Client: What is the target, and where does the antibody sit?

Consultant: It is a Xanthomonas dehydratase, or possibly one domain of it. The site combines exposed strand backbone, a largely hydrophobic helix face and nearby loops. Every structure and change in binding discussed here is computed, not measured.

Client: The target sequence is: MVPGVVVLDHVLQAVEAVHGPRAAARLPQVKFVQPLLPGQTASVTLEGDGPRWRFRVQRDGALLVSGELVAEAAA

My starting Fv is: VH: QITLKESGPTLVKPTQTLTLTCTFSGFSLSTAGIGVSWIRQPPGKALEWLASIFSIRLSANNPSLKSRLTVTKDTSKNQVVLTMTNMDPVDTATYYCARSDNYIGVGIRFPVWGQGTLVTVSS VL: DIQMTQSPSSLSTSVGDRVTITCRASQGIFSSLAWYQQKPGKAPKLLIYAASTLQSGVASRFSGSGSGTDFTFTISSLQPEDVATYFCQQGYSVPLTFGQGTKLEIK

Predicted starting complex, target first:
Amino acid sequence: MVPGVVVLDHVLQAVEAVHGPRAAARLPQVKFVQPLLPGQTASVTLEGDGPRWRFRVQRDGALLVSGELVAEAAA
Amino acid sequence: QITLKESGPTLVKPTQTLTLTCTFSGFSLSTAGIGVSWIRQPPGKALEWLASIFSIRLSANNPSLKSRLTVTKDTSKNQVVLTMTNMDPVDTATYYCARSDNYIGVGIRFPVWGQGTLVTVSS
Amino acid sequence: DIQMTQSPSSLSTSVGDRVTITCRASQGIFSSLAWYQQKPGKAPKLLIYAASTLQSGVASRFSGSGSGTDFTFTISSLQPEDVATYFCQQGYSVPLTFGQGTKLEIK
Repeated sequence: MVPGVVVLDHVLQAVEAVHGPRAAARLPQVKFVQPLLPGQTASVTLEGDGPRWRFRVQRDGALLVSGELVAEAAA
Repeated sequence: QITLKESGPTLVKPTQTLTLTCTFSGFSLSTAGIGVSWIRQPPGKALEWLASIFSIRLSANNPSLKSRLTVTKDTSKNQVVLTMTNMDPVDTATYYCARSDNYIGVGIRFPVWGQGTLVTVSS
Repeated sequence: DIQMTQSPSSLSTSVGDRVTITCRASQGIFSSLAWYQQKPGKAPKLLIYAASTLQSGVASRFSGSGSGTDFTFTISSLQPEDVATYFCQQGYSVPLTFGQGTKLEIK
């Protein structure tokens, strides 16, 4: 099983790809629904313009992780 | 062998800021799926989760305590620091730090705890 | 937030008896539930995670079952050293939450 924090690190990477470098993130809410196995891929959907986003991590229509992420721009 | 130990003041006056340090060994915060959490227990009451550092870049705080909580880390010393502002007598509790294991589908759990430190908030 | 409600609040029974404690989540958490034992003056000890998986080094008389919202913790044959308070904890979502505890005593 992939650790939940590895999936969340990918969410933060997706945020940085769209919105630029970020400081360390806080997670006001997270639900860890279903596992991701090593070698599987998943898609990240982001909503928001920052510093707060809602996110969903899905594979083949199934929700794996969802929640909110807060990250300020890196100095 | 994995160990954690809480250190800091045992008596704090109302309105003061509490600073507690968790010193741990036998694991690293850079290890995927491994973190450190702060949990408190008022005398005779339920455990309350306060905050977690999930990784170098990811953390969470209990929203019921809002901006009162800050959790920071010093990876070179294997330390995590809890700062809690505006202490009140209702914050009297035993404060624990614990190793957090985070695997999806299994749930976040606390396999190793420090011994705890009682913090009394009193005039 | 997910509330965790334990039943009973306290229980007094005899050595050798089967003990059953329940935990109910206010919304579905799949199997993301842990059980802890806490003795007076000590930190909690993890006994069971993922609802039914026994933590390494924990005696086989302890077990857990359930999924969704309803979970059960069982001691198959109560031993004197099992006198403690037992807590459930959901690990499904942040904020993480604990049950209020069940105090277990021997008659």

Consultant: Numbering is sequential along each chain. Antibody residues carry HC or LC, for heavy or light chain, and unprefixed residues belong to the target. Each candidate is built on and compared with the best design so far, the template.

Client: Take HC F54L + L58F. HC Phe54 rests against target Leu27, and HC Leu58 against Leu8, Asp9 and Leu27.

Consultant: Predicted binding is improved, and this becomes the template. HC Phe58 adds Leu12 and Ala25, while HC Leu54 only grazes the target. The larger ring probably fills the space between helix and strand, though neither swap is tested alone.

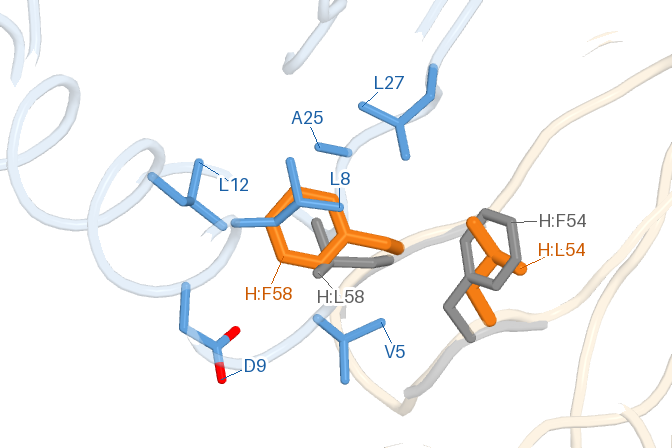
HC F54L + L58F near target Leu8, Leu12, Ala25 and Leu27, with old side chains gray, new ones orange and target residues blue. Here and below, any dashes link polar atoms that lie close in one sampled model; the discussion ignores those that don't recur across predictions.

Client: What about HC N102W + I104L? HC Asn102 makes a backbone hydrogen bond with Gly4, and HC Ile104 touches Gly4, Val7, Phe32, Gln34 and Pro35.

Consultant: Predicted affinity falls. The tryptophan keeps that bond and adds hydrophobic contacts, while the leucine gains Val2 and Val65 but leaves Gln34 and Pro35. These contacts do not readily explain the loss.

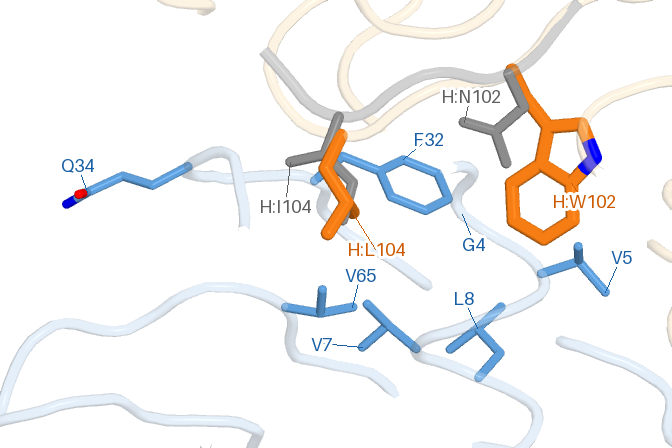
HC N102W + I104L with target Gly4, Val5, Leu8, Phe32 and Val65.

Client: And HC G33F + Y103Q? HC Gly33 skims Pro3 and Val5, and HC Tyr103 lies against Pro3.

Consultant: That is a large predicted loss. HC Phe33 reaches Pro3, but HC Gln103 loses it, and the bond between HC Asn102 and Gly4 disappears. Added bulk or the missing tyrosine ring may unsettle CDR-H3.

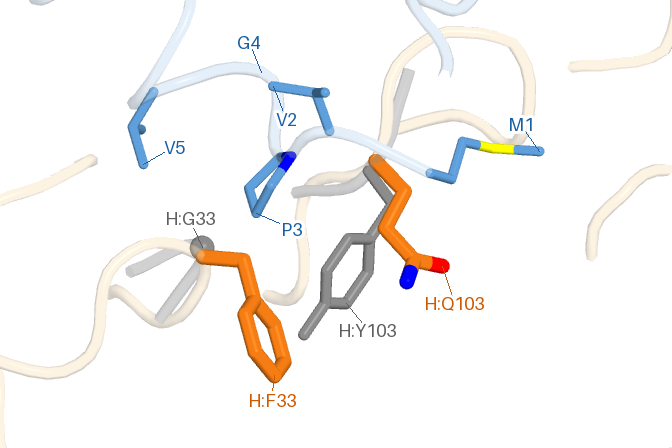
HC G33F + Y103Q beside target Met1 through Val5.

Client: How does HC Y103F + G105A fare? The tyrosine touches Pro3, and the glycine just brushes Pro35.

Consultant: The pair is expected to hurt. HC Phe103 retains Pro3 and HC Ala105 meets Pro35, so the contacts offer no clear cause. The loop may need the hydroxyl or glycine's backbone freedom.

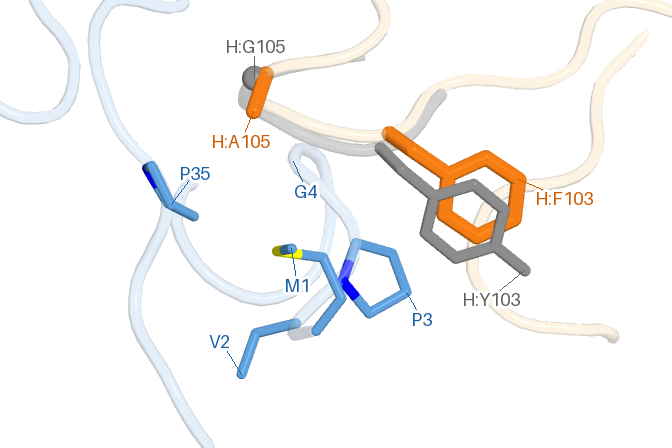
HC Y103F + G105A with target Met1 through Gly4, and Pro35.

Client: LC F30N replaces a ring that leans on Val33. What happens?

Consultant: Predicted affinity rises, and the swap joins the template. LC Asn30 hydrogen-bonds to the backbone of Val33. An exposed backbone group plausibly suits a small amide better than a ring that cannot make this bond.

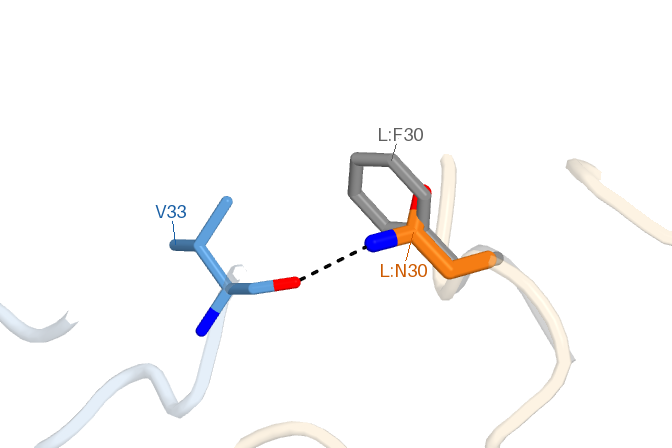
LC F30N next to target Val33.

Client: Consider HC R57M. The arginine touches Leu12, forms a salt bridge with Glu16 and pairs with the backbone of Ala25.

Consultant: Predicted binding is reduced. Methionine keeps the backbone bond and touches Ala24, but gives up Leu12 and Glu16. A neutral side chain cannot replace the charge pair, which likely accounts for the loss.

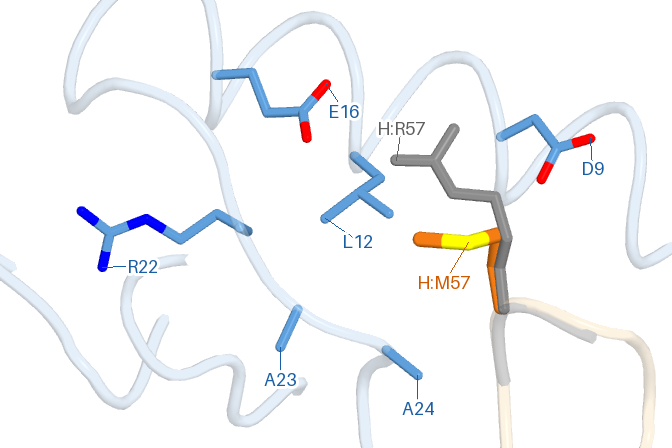
HC R57M among target Leu12, Glu16, Arg22 and Ala24.

Client: What of HC L54D? That leucine has only glancing contact with Val5 and Leu27.

Consultant: Predicted affinity falls sharply. The aspartate sits against Val5, HC Ser55 loses that residue, and HC Ile56 moves into contact with the helix. Holding a charge against a hydrophobic surface is probably costly, because it must shed water without gaining a partner.

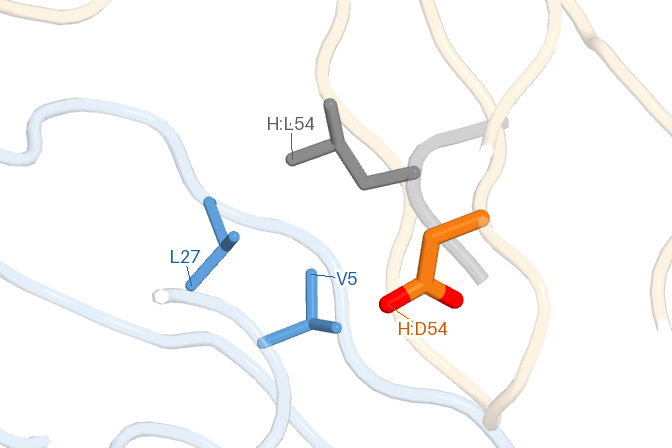
HC L54D with target Val5 and Leu27.

Client: Next is HC I104P + LC P95L. The isoleucine contacts Gly4, Val7, Phe32, Gln34 and Pro35, while the LC proline grazes Pro28.

Consultant: This is a predicted gain, and both swaps are carried forward. HC Pro104 nestles against Gly4, Phe32 and Val65, and LC Leu95 lightly meets Leu27 and Pro28. HC Phe58, HC Asn102 and HC Tyr103 also gain contacts. Proline may hold CDR-H3 in a useful shape, but the credit cannot be divided.

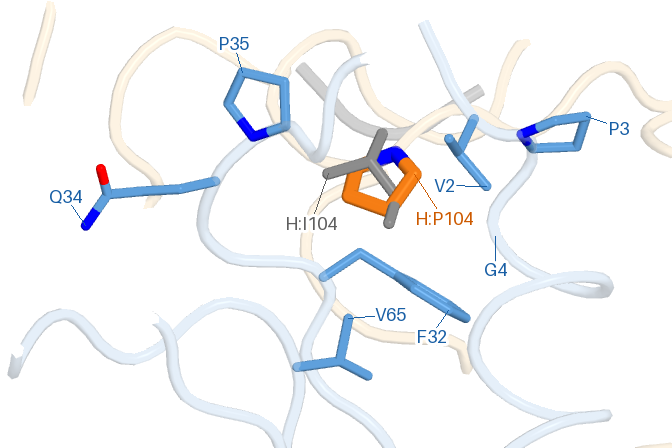
HC I104P with target Gly4, Phe32, Gln34, Pro35 and Val65.

Client: And HC R57M + P104W? The arginine engages Leu12, Glu16, Arg22 and Ala25, and the proline Gly4, Phe32 and Val65.

Consultant: Together they reduce predicted binding. The salt bridge goes, and the tryptophan merely skims the target's N-terminus and Pro35. It may be too big for proline's niche, although HC R57M already gives a predicted loss alone.

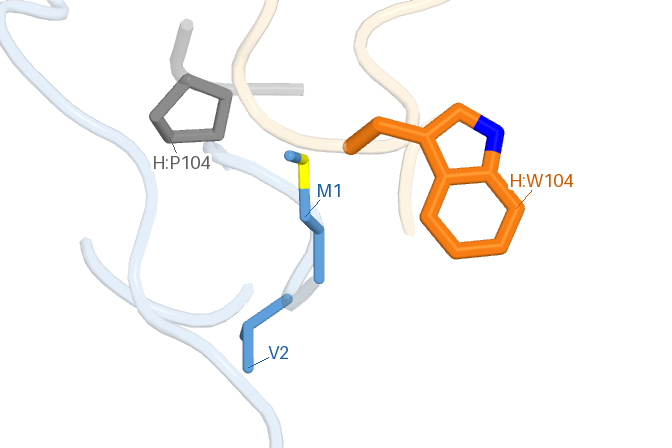
HC P104W near target Met1 and Val2, with the old binder laid onto the new pose.

Client: What does LC Y92R do? The tyrosine lies along Lys31, Phe32 and Val33, with a backbone bond to Phe32.

Consultant: It is expected to hurt. Arginine keeps the backbone bond and Val33, but no longer covers Lys31 and Phe32. A flat ring likely fits here better than a positive charge near a lysine.

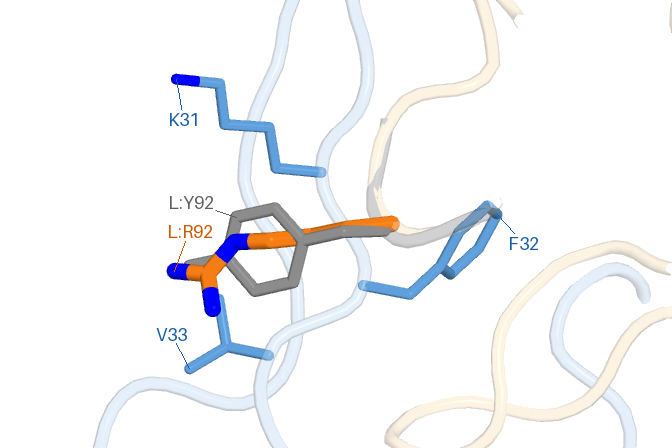
LC Y92R alongside target Lys31, Phe32 and Val33.

Client: How about LC S93G? The serine makes only faint contact with Val30 and Lys31.

Consultant: Predicted binding is greatly reduced. Little changes locally, but HC Asn102 loses Gly4 and Phe32, and HC Phe58 loses Val5. Glycine may loosen CDR-L3 and shift how the whole Fv sits.

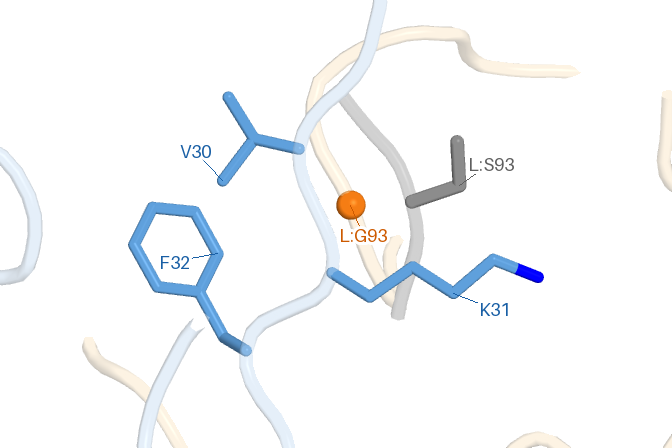
LC S93G by target Val30, Lys31 and Phe32.

Client: Take HC F58V + LC Y92D. The phenylalanine spans the helix face, Ala25 and Leu27, and the tyrosine covers Lys31 through Val33.

Consultant: The predicted loss is large. This candidate cannot be placed reliably on the target, so its contacts are unknown. Removing both aromatic rings presumably leaves too little to anchor it.

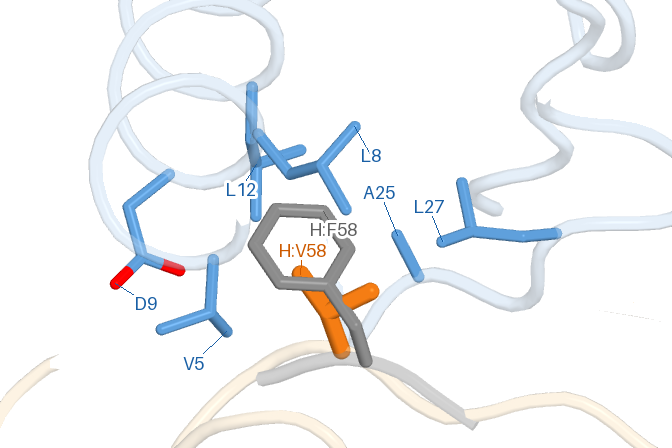
HC F58V with target Val5, Leu8, Asp9, Leu12, Ala25 and Leu27.

Client: And LC L95I, where the leucine just reaches Leu27 and Pro28?

Consultant: Predicted binding is essentially unchanged, so the template stays. Isoleucine makes the same light contacts, suggesting that the branching matters little here.

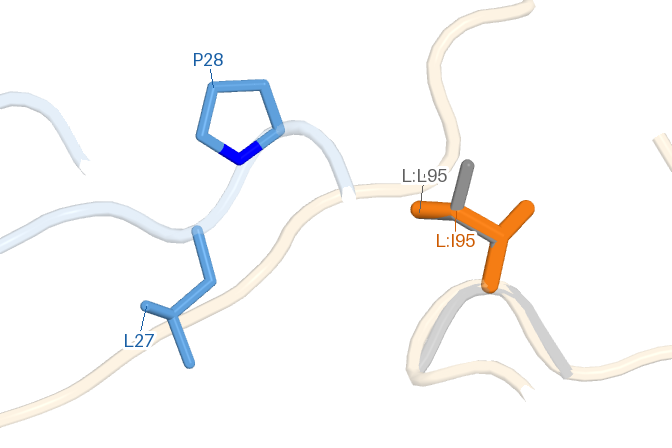
LC L95I near target Leu27 and Pro28.

Client: What about HC S55L + S59E? HC Ser55 touches Val5, and HC Ser59 makes backbone bonds with Ala25 and Leu27.

Consultant: Predicted affinity falls. Both positions keep those contacts, while HC Phe58 loses Val5. The leucine may crowd that ring, or the new charge may be unwelcome, but the cause is unclear.

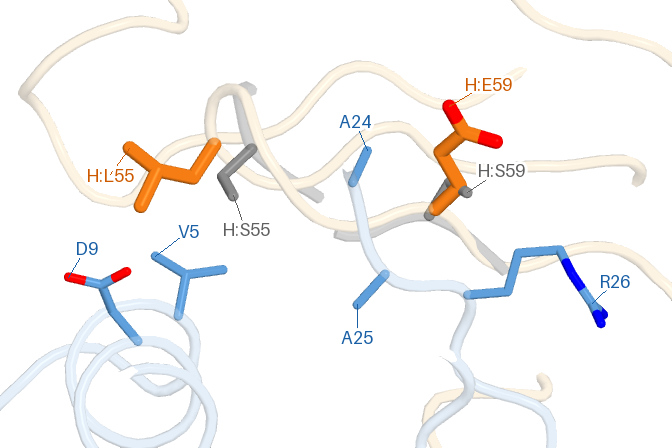
HC S55L + S59E with target Val5, Asp9, Ala24, Ala25 and Arg26.

Client: Then HC A32V + S59A? The alanine brushes Pro3, Val5 and Val6, and the serine bonds to Ala25 and Leu27 as before.

Consultant: There is no real predicted change, and neither swap is kept. HC Val32 contacts Pro3, and HC Ala59 preserves the backbone bonds, which need no hydroxyl. HC Phe58 loses Val5 here too, so that contact alone seems not to be decisive.

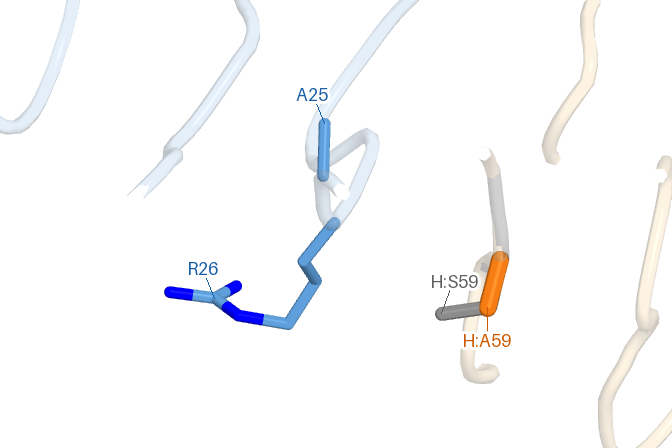
HC S59A beside target Ala25 and Arg26.

Client: Consider HC F58L + N102I. The ring touches Val5, Leu8, Asp9, Leu12, Ala25 and Leu27, while the asparagine bonds to Gly4 and meets Phe32.

Consultant: The result is a predicted loss. HC Ile102 keeps the asparagine's contacts, but HC Leu58 holds only Leu8 and Leu27, and LC Val94 loses Leu27 and Phe32. The missing ring is the likelier cause, though it is not isolated.

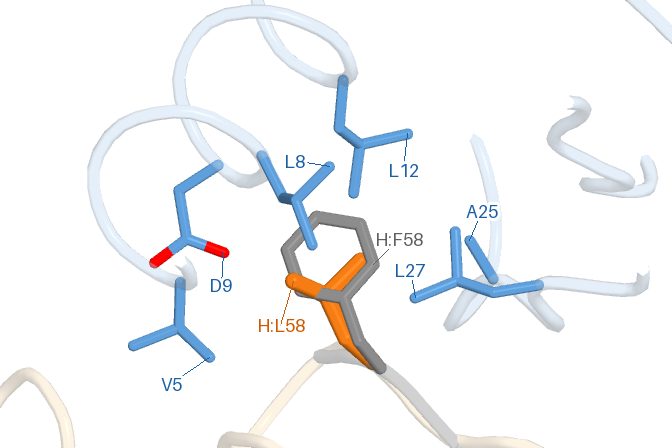
HC F58L among target Val5, Leu8, Asp9, Leu12, Ala25 and Leu27.

Client: What does LC S93D do, given the serine's light touch on Val30 and Lys31?

Consultant: It leaves predicted binding about the same, and the serine stays. The aspartate forms a salt bridge with Lys31, but LC Gln27 loses its hydrogen bond to that lysine. One interaction apparently offsets the other.

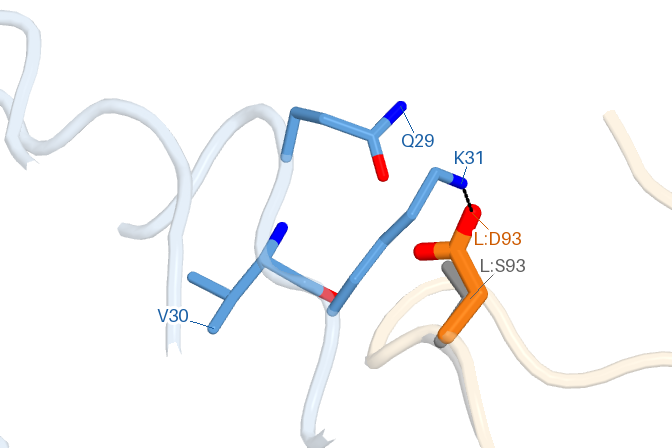
LC S93D with target Gln29, Val30 and Lys31.

Client: Which candidate ranks best overall?

Consultant: The one carrying HC F54L + L58F + I104P and LC F30N + P95L. Its predicted binding is greatly improved over the start, and its interface is modelled with confidence. Its sequence is: VH: QITLKESGPTLVKPTQTLTLTCTFSGFSLSTAGIGVSWIRQPPGKALEWLASILSIRFSANNPSLKSRLTVTKDTSKNQVVLTMTNMDPVDTATYYCARSDNYPGVGIRFPVWGQGTLVTVSS VL: DIQMTQSPSSLSTSVGDRVTITCRASQGINSSLAWYQQKPGKAPKLLIYAASTLQSGVASRFSGSGSGTDFTFTISSLQPEDVATYFCQQGYSVLLTFGQGTKLEIK

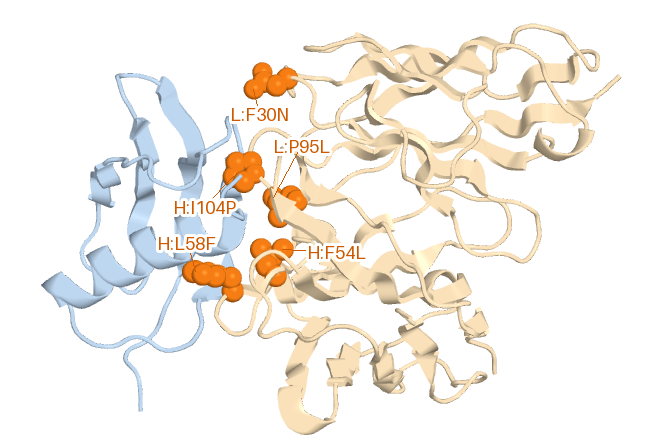
The whole final complex, with the target pale blue, the binder pale orange and side chains that differ from the start as orange spheres.

Client: So what does this target want from a binder?

Consultant: The predictions favor backbone pairing supported by well-fitted side chains. HC Arg57 and HC Ser59 pair with the strand at Ala25 and Leu27, LC Tyr92 and LC Val94 with Phe32 and Val30, and HC Asn102 with Gly4.

Around those bonds, they favor aromatic rings at HC 58, between helix and strand, and at LC 92, over Lys31 to Val33. They also favor arginine at HC 57 for Glu16 and a small hydrogen-bonding side chain at LC 30. Tyrosine at HC 103 and compact proline at HC 104 look suitable, though their support, like that for HC 58, comes from paired swaps.

LC 95 accepts leucine or isoleucine, and LC 93 serine or aspartate. The predictions argue against a negative charge at HC 54, glycine at LC 93, stripping out the aromatic anchors and, less certainly, adding bulk to CDR-H3. Extra contacts alone do not ensure a predicted gain, and a residue that hardly meets the target can still matter greatly.